Interviewer: The target is a YdhG-like domain-containing protein from a Marinimicrobia bacterium: MNKRADYGNNADGWFAALDDSIAPVATELRSLIQKAAPDATECIKWGMPNYEKDGSICAIRTGKEFVALQFGPIGTSLEDSDGLLEGTGKAMRHVKIRSKTNLKKRLFTSWIKQAAKG

The starting minibinder is: VEEEIAEFLNLSSDEQQEVISTFENLIADKESGEPMSKQSEAQFKMLKPIISTYMKVKAEENQ

Predicted starting complex, target first:
Amino acid sequence: MNKRADYGNNADGWFAALDDSIAPVATELRSLIQKAAPDATECIKWGMPNYEKDGSICAIRTGKEFVALQFGPIGTSLEDSDGLLEGTGKAMRHVKIRSKTNLKKRLFTSWIKQAAKG
Amino acid sequence: VEEEIAEFLNLSSDEQQEVISTFENLIADKESGEPMSKQSEAQFKMLKPIISTYMKVKAEENQ
Repeated sequence: MNKRADYGNNADGWFAALDDSIAPVATELRSLIQKAAPDATECIKWGMPNYEKDGSICAIRTGKEFVALQFGPIGTSLEDSDGLLEGTGKAMRHVKIRSKTNLKKRLFTSWIKQAAKG
Repeated sequence: VEEEIAEFLNLSSDEQQEVISTFENLIADKESGEPMSKQSEAQFKMLKPIISTYMKVKAEENQ
């Protein structure tokens, strides 16, 4: 089986390569995911960290000025009364986090736990 | 690239849609003027040929 060099469960290098502008938010988000879904496997797929337990839970994507928490198959089922989730796909939604203030720990933990039950 | 395309084609429909949606989000961010990280630039470069090939295959199947 032929896989890209960035595939596997070694996400430490991916996080270490982040720009200082987004690295603190990404690291805090990584910790939040691991706390909310302690049984999840962390691995690099398609150029970004993925969190899986019998299927996709969530992933982390970055822009130069944001960190995005992405939800796959249940993204449109998440409760989002404040309208924070973005995306136009059938199922996938994401939230962009531009500062630690945007990292809504209670809300994001709830989303991650809901995705992990799937 | 051919190996990544083959891997993508072997994914379930749900997994394929997650990858397609990731690429669509990268496009949307780029079109809105959002600056890309080094990581998102690498993702875009990797995914563009994969998704382009998939879309051609899907178009042929729907003929």

Designer: No experiments stand behind these structures or binding outcomes; all are predictions.

Interviewer: The first design changes the binder's valine 19 to isoleucine, threonine 22 to isoleucine, asparagine 25 to aspartate and leucine 26 to methionine. Threonine hydrogen-bonds to the target's Gln70. True or false: predicted binding weakens.

Designer: False; it barely shifts, so the start remains the baseline. That bond goes, perhaps offset by isoleucine 22 packing on the target's Met92 and aspartate bonding to its Thr88.

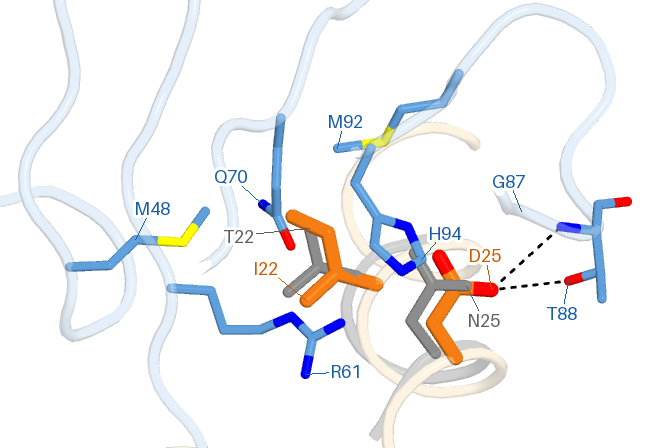
Threonine 22 to isoleucine and asparagine 25 to aspartate near Gln70, Thr88 and Met92, with old side chains gray, new ones orange and target residues blue. Dashes in these pictures mark polar contacts in a single prediction; the text goes by what most predictions agree on, which may be fewer bonds.

Interviewer: Next come phenylalanine 8 to leucine, glutamate 18 to alanine, asparagine 25 to aspartate and serine 40 to alanine. Glutamate hydrogen-bonds to the target's Ser56. Which way does predicted affinity move?

Designer: Nowhere; the baseline stays. That bond disappears, while leucine settles against the target's Trp46, possibly compensating.

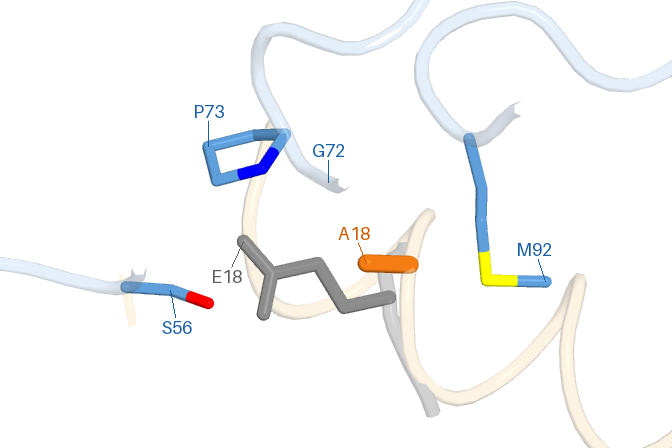
Glutamate 18 to alanine beside the target's Ser56 and Met92.

Interviewer: Take glutamate 4 to asparagine and glutamate 7 to arginine. The latter glutamate bonds to the target's Tyr7 and rests on Trp46. Is binding favoured or disfavoured?

Designer: Neither, by prediction, so neither is kept. Arginine loses the bond but still covers Trp46, which may suffice.

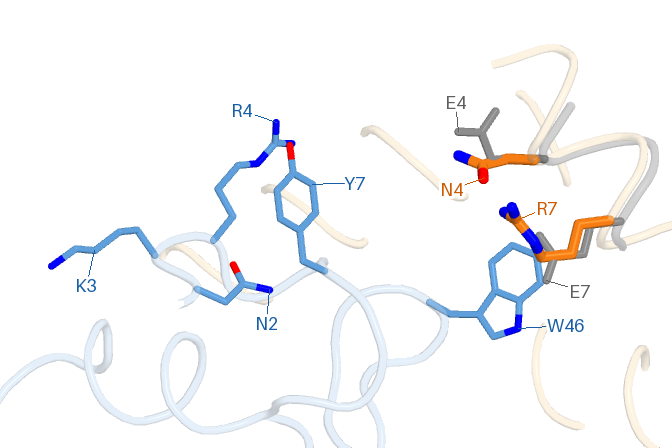
Glutamate 7 to arginine and glutamate 4 to asparagine near the target's Tyr7 and Trp46.

Interviewer: Now glutamate 7 to arginine, glutamate 18 to alanine, serine 21 to alanine and phenylalanine 44 to leucine. Serine touches the target's Met92. Harmful or helpful?

Designer: Helpful, by prediction; this becomes the baseline. Alanine 21 may suit greasy Met92 better than a hydroxyl does, though no edit is isolated, and leucine 44 makes no lasting target contact.

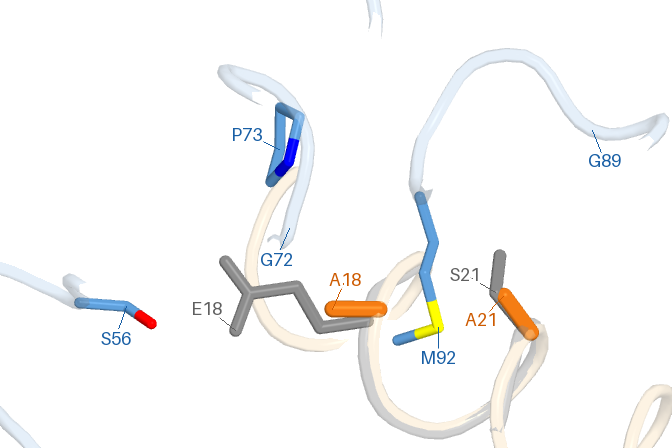
Glutamate 18 and serine 21 to alanine near the target's Ser56 and Met92.

Interviewer: Consider phenylalanine 8 to tyrosine, leucine 11 to histidine, glutamine 17 to alanine and glutamate 34 to arginine. Leucine touches the target's Trp46; glutamate pairs with its Arg98. Worth it?

Designer: Probably not; binding is predicted to fall. Histidine leaves Trp46, and arginine gives up the salt bridge to sit near the target's Lys96, which likely repels it.

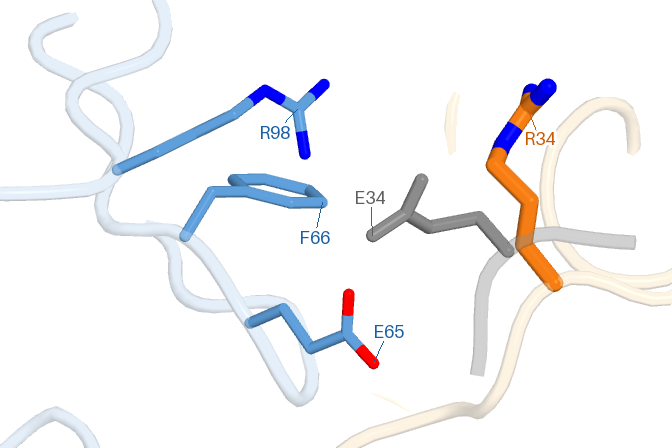
Glutamate 34 to arginine near the target's Glu65, Phe66 and Arg98.

Interviewer: Then alanine 21 to leucine, threonine 22 to leucine, glutamine 43 to isoleucine and methionine 46 to phenylalanine. Threonine bonds to the target's Gln70, glutamine to its Trp46 backbone. True or false: predicted binding weakens.

Designer: True, and sharply. The hydrocarbon replacements can make neither hydrogen bond, and leucine 21's added packing on the target's Ala91 apparently cannot compensate.

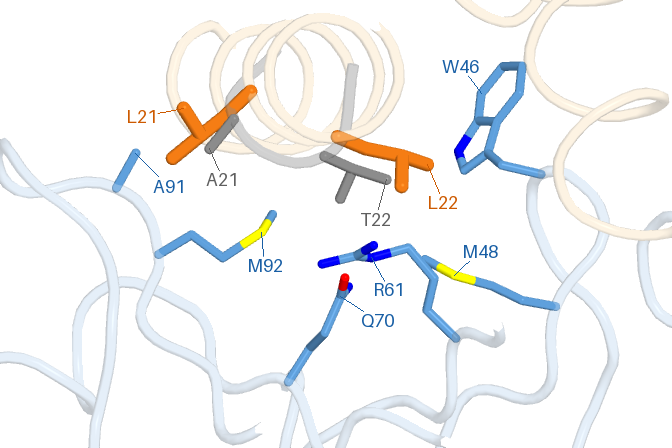
Threonine 22 and alanine 21 to leucine near the target's Met48, Gln70 and Met92.

Interviewer: Try arginine 7 to asparagine, valine 19 to methionine, threonine 22 to serine and glutamate 34 to alanine. These touch the target's Trp46, Met48, Gln70 and Arg98. Where does predicted affinity go?

Designer: Far downward. Serine keeps the Gln70 bond but leaves Met48, asparagine only grazes Trp46, and alanine abandons Arg98. The losses probably add up.

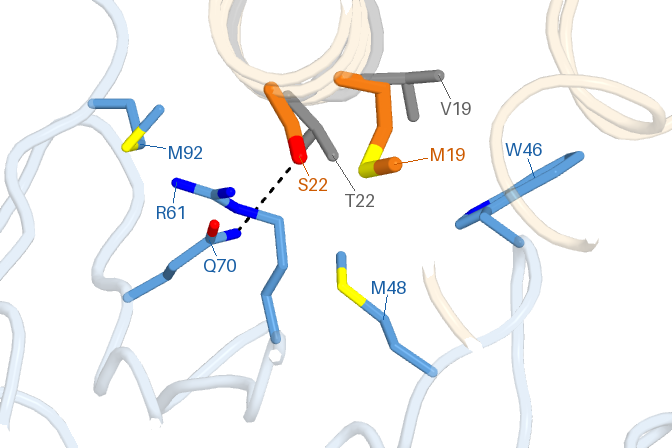
Threonine 22 to serine and valine 19 to methionine near the target's Trp46, Met48 and Gln70.

Interviewer: What about valine 1 to serine and phenylalanine 8 to leucine? Only phenylalanine touches the target, at Trp46. Favourable or unfavourable?

Designer: Favourable in the model, and both enter the baseline. Leucine may fit that ring more comfortably, but the contacts don't explain the gain, and an earlier design containing it was neutral.

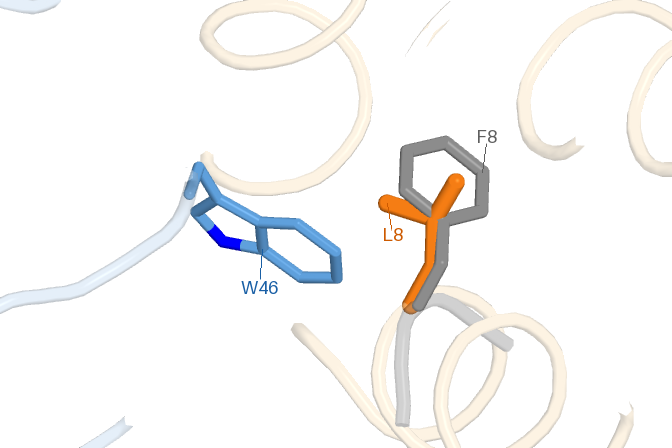
Phenylalanine 8 to leucine against the target's Trp46.

Interviewer: Next are glutamate 2 to alanine, glutamate 4 to asparagine, aspartate 14 to glycine and aspartate 29 to glutamate. Aspartate 14 touches the target's Pro73; aspartate 29 pairs with its Arg61 and Lys96. Harmful or helpful?

Designer: Predicted helpful, and all carry forward. The longer glutamate keeps those salt bridges and reaches the target's Phe66, while asparagine packs on Trp46. Either could outweigh glycine's retreat from Pro73.

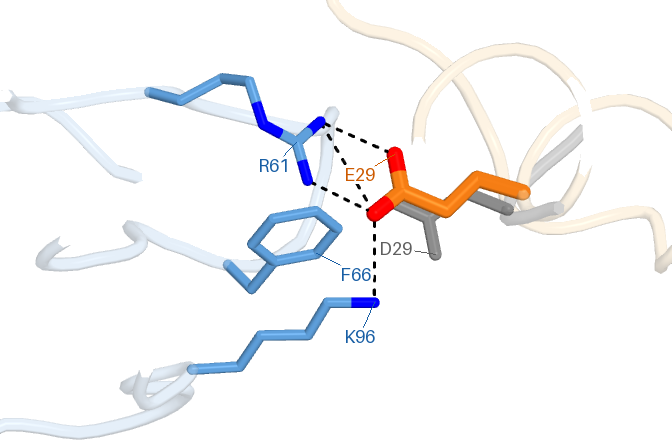
Aspartate 29 to glutamate among the target's Arg61, Phe66 and Lys96.

Interviewer: Consider arginine 7 to asparagine, threonine 22 to glutamine, leucine 26 to valine and methionine 36 to tyrosine. Arginine covers the target's Tyr7 and Trp46; threonine bonds to Gln70. Worthwhile?

Designer: Probably not; a large drop is predicted. Asparagine leaves the aromatic rings, plausibly being too short, and glutamine trades the Gln70 bond for methionine packing.

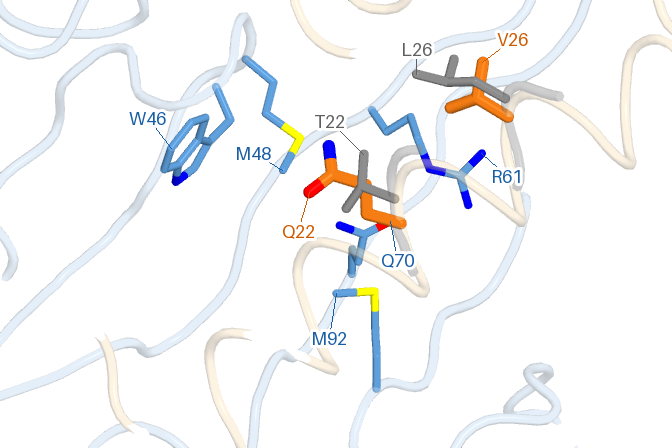
Threonine 22 to glutamine and leucine 26 to valine near the target's Arg61, Gln70 and Met92.

Interviewer: Take glutamate 15 to aspartate and leucine 26 to valine. Glutamate skims the target's Ser56; leucine rests on Arg61. True or false: predicted binding weakens.

Designer: False; it hardly changes, and the baseline stands. Valine still reaches Arg61, so a smaller hydrophobic residue seems adequate.

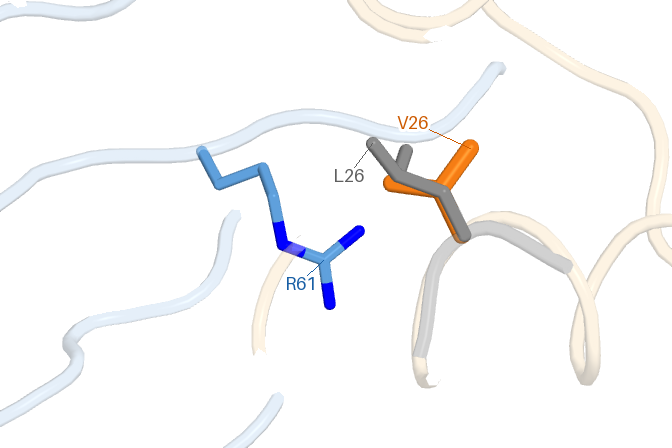
Leucine 26 to valine beside the target's Arg61.

Interviewer: Now leucine 8 to phenylalanine, valine 19 to tryptophan, methionine 36 to glutamate and serine 37 to glutamine. Valine touches the target's Trp46; serine bonds to Thr62's side chain and backbone. Which direction does predicted affinity take?

Designer: Steeply downward. Glutamine leaves Thr62 for the target's Asp19 and Ile22, while bulky tryptophan may crowd Trp46, which the binder's Arg7 no longer covers.

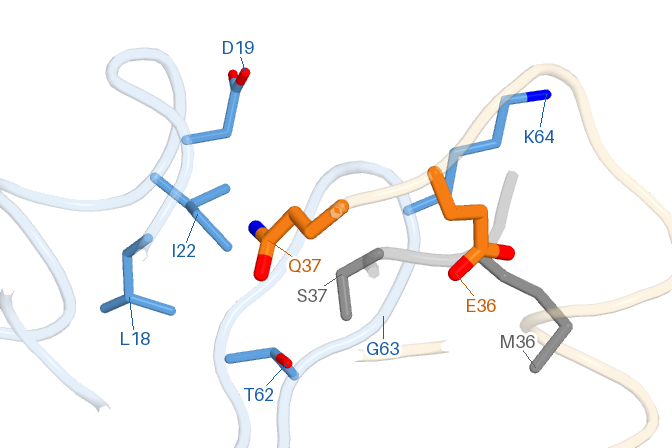
Serine 37 to glutamine and methionine 36 to glutamate near the target's Asp19, Thr62 and Lys64.

Interviewer: Then arginine 7 to lysine, glutamine 17 to alanine, leucine 26 to phenylalanine and glutamine 39 to serine. Glutamine 39 packs on the target's Trp14 and Leu18 and bonds to its Ala17 backbone. Does this favour binding?

Designer: It strongly disfavours it, by prediction. Serine seems too short for those contacts, the binder's nearby Ser37 loses its Thr62 bonds, and lysine misses Trp46.

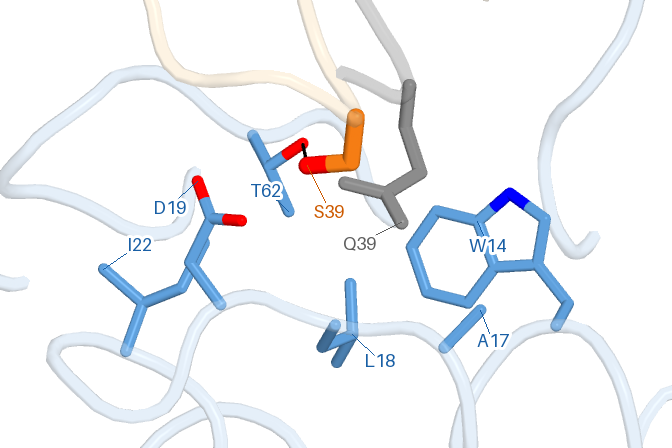
Glutamine 39 to serine near the target's Trp14, Ala17 and Leu18.

Interviewer: Try asparagine 4 to glutamate, leucine 8 to phenylalanine, glutamate 29 to aspartate and proline 35 to lysine. These touch the target's Trp46, Phe66, Lys64 and Glu65, among others. Harmful or helpful?

Designer: Harmful, by prediction. The salt bridges and a backbone bond to Lys64 survive, but packing on Phe66 and Glu65 goes and position 4 withdraws from Trp46. Undoing earlier edits may contribute.

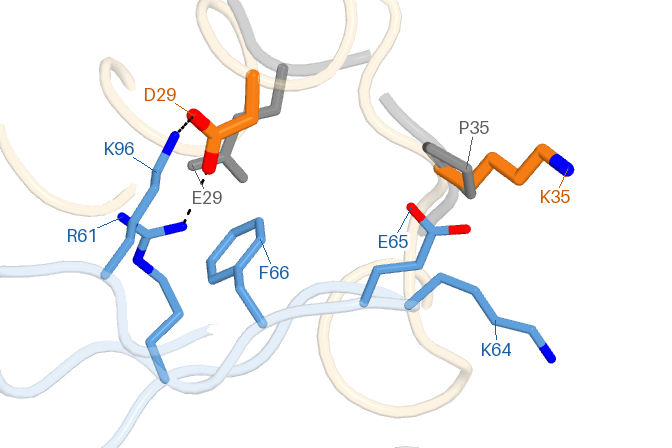
Glutamate 29 to aspartate and proline 35 to lysine near the target's Lys64, Glu65 and Phe66.

Interviewer: Consider glutamate 15 to aspartate and valine 19 to alanine, which respectively skim the target's Ser56 and pack on Trp46. Worth it?

Designer: Probably not; predicted binding plunges, despite a new salt bridge to the target's Lys45. Aspartate was tolerated earlier, so alanine is the likelier cause. It still touches Trp46, but the binder's Asn4 and Arg7 slip off.

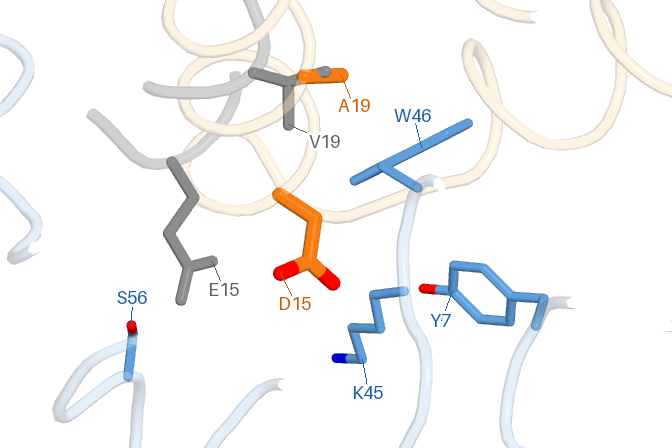
Glutamate 15 to aspartate and valine 19 to alanine near the target's Lys45 and Trp46.

Interviewer: Next come valine 19 to lysine, glutamate 29 to proline, glutamine 39 to asparagine and glutamine 43 to leucine. Their target partners include Trp46, Lys96, Trp14 and Gly47. True or false: predicted binding weakens.

Designer: True, drastically, with no reliable pose to inspect. Proline could disrupt its helix, and lysine puts charge into a hydrophobic patch, but those are inferences.

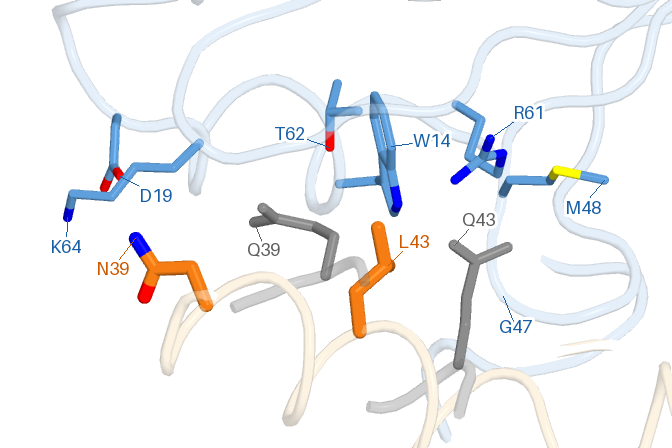
Glutamine 39 to asparagine and glutamine 43 to leucine, overlaid on the earlier pose near the target's Trp14, Gly47 and Arg61.

Interviewer: Take valine 19 to alanine, threonine 22 to tyrosine, glutamate 29 to glutamine and glutamate 34 to glutamine. The glutamates pair with the target's Arg61, Lys96 and Arg98. Where does predicted affinity move?

Designer: Far down, and the binder's placement is uncertain. Neutral glutamines cannot form salt bridges, though the shrunken position 19 or bulky tyrosine could also be responsible.

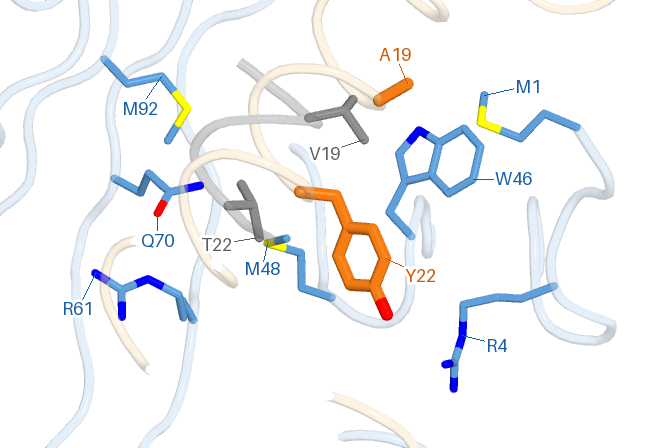
Threonine 22 to tyrosine and valine 19 to alanine near the target's Trp46, Met48 and Gln70.

Interviewer: What about leucine 8 to histidine and glutamate 29 to aspartate? Leucine packs on the target's Trp46; glutamate meets Arg61, Lys96 and Phe66. Favourable or unfavourable?

Designer: Very unfavourable, by prediction. Aspartate keeps those partners, but histidine leaves Trp46, as do the binder's Asn4 and Arg7. That points toward the more polar histidine.

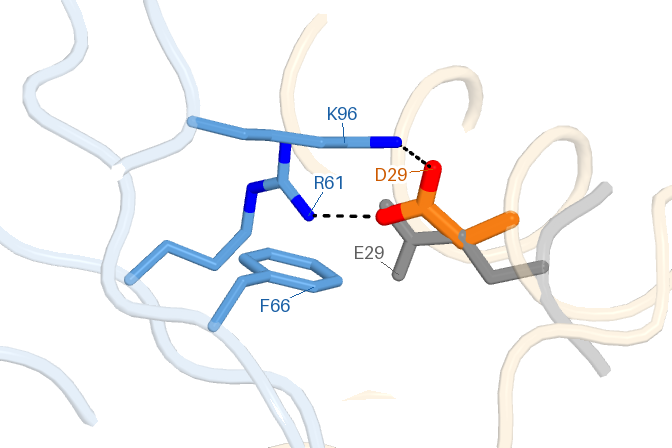
Glutamate 29 to aspartate among the target's Arg61, Phe66 and Lys96.

Interviewer: Which design is best overall?

Designer: The ninth, which includes the fourth and eighth designs' edits. It has a confidently modelled interface and is predicted to bind far better than the start: SAENIARLLNLSSGEQQAVIATFENLIAEKESGEPMSKQSEAQLKMLKPIISTYMKVKAEENQ

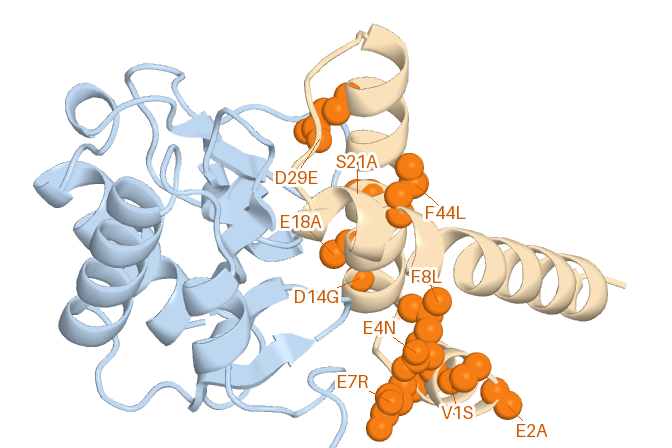
The final complex, with the target pale blue, the binder pale orange and side chains that differ from the start as orange spheres.

Interviewer: What does this target want from a binder?

Designer: The predictions favour surrounding its Trp46 with medium-sized hydrophobic residues at binder positions 8, 11, 19 and 46, joined by asparagine 4 and arginine 7. They favour alanine 21 against its Met92, a hydrophobic position 26 against Arg61, and acids at 29 and 34 for its Arg61, Lys96 and Arg98. The binder's Thr22, Ser37, Gln39 and Gln43 supply side-chain hydrogen bonds, although isoleucine was tolerated at 22.

Since edits came in groups, individual blame is tentative. Still, the predictions argue against histidine at 8 or 11, tiny, bulky or charged residues at 19, removing the negative charge at 29 or 34, and replacing the hydrogen-bonding side chains at 37, 39 and 43.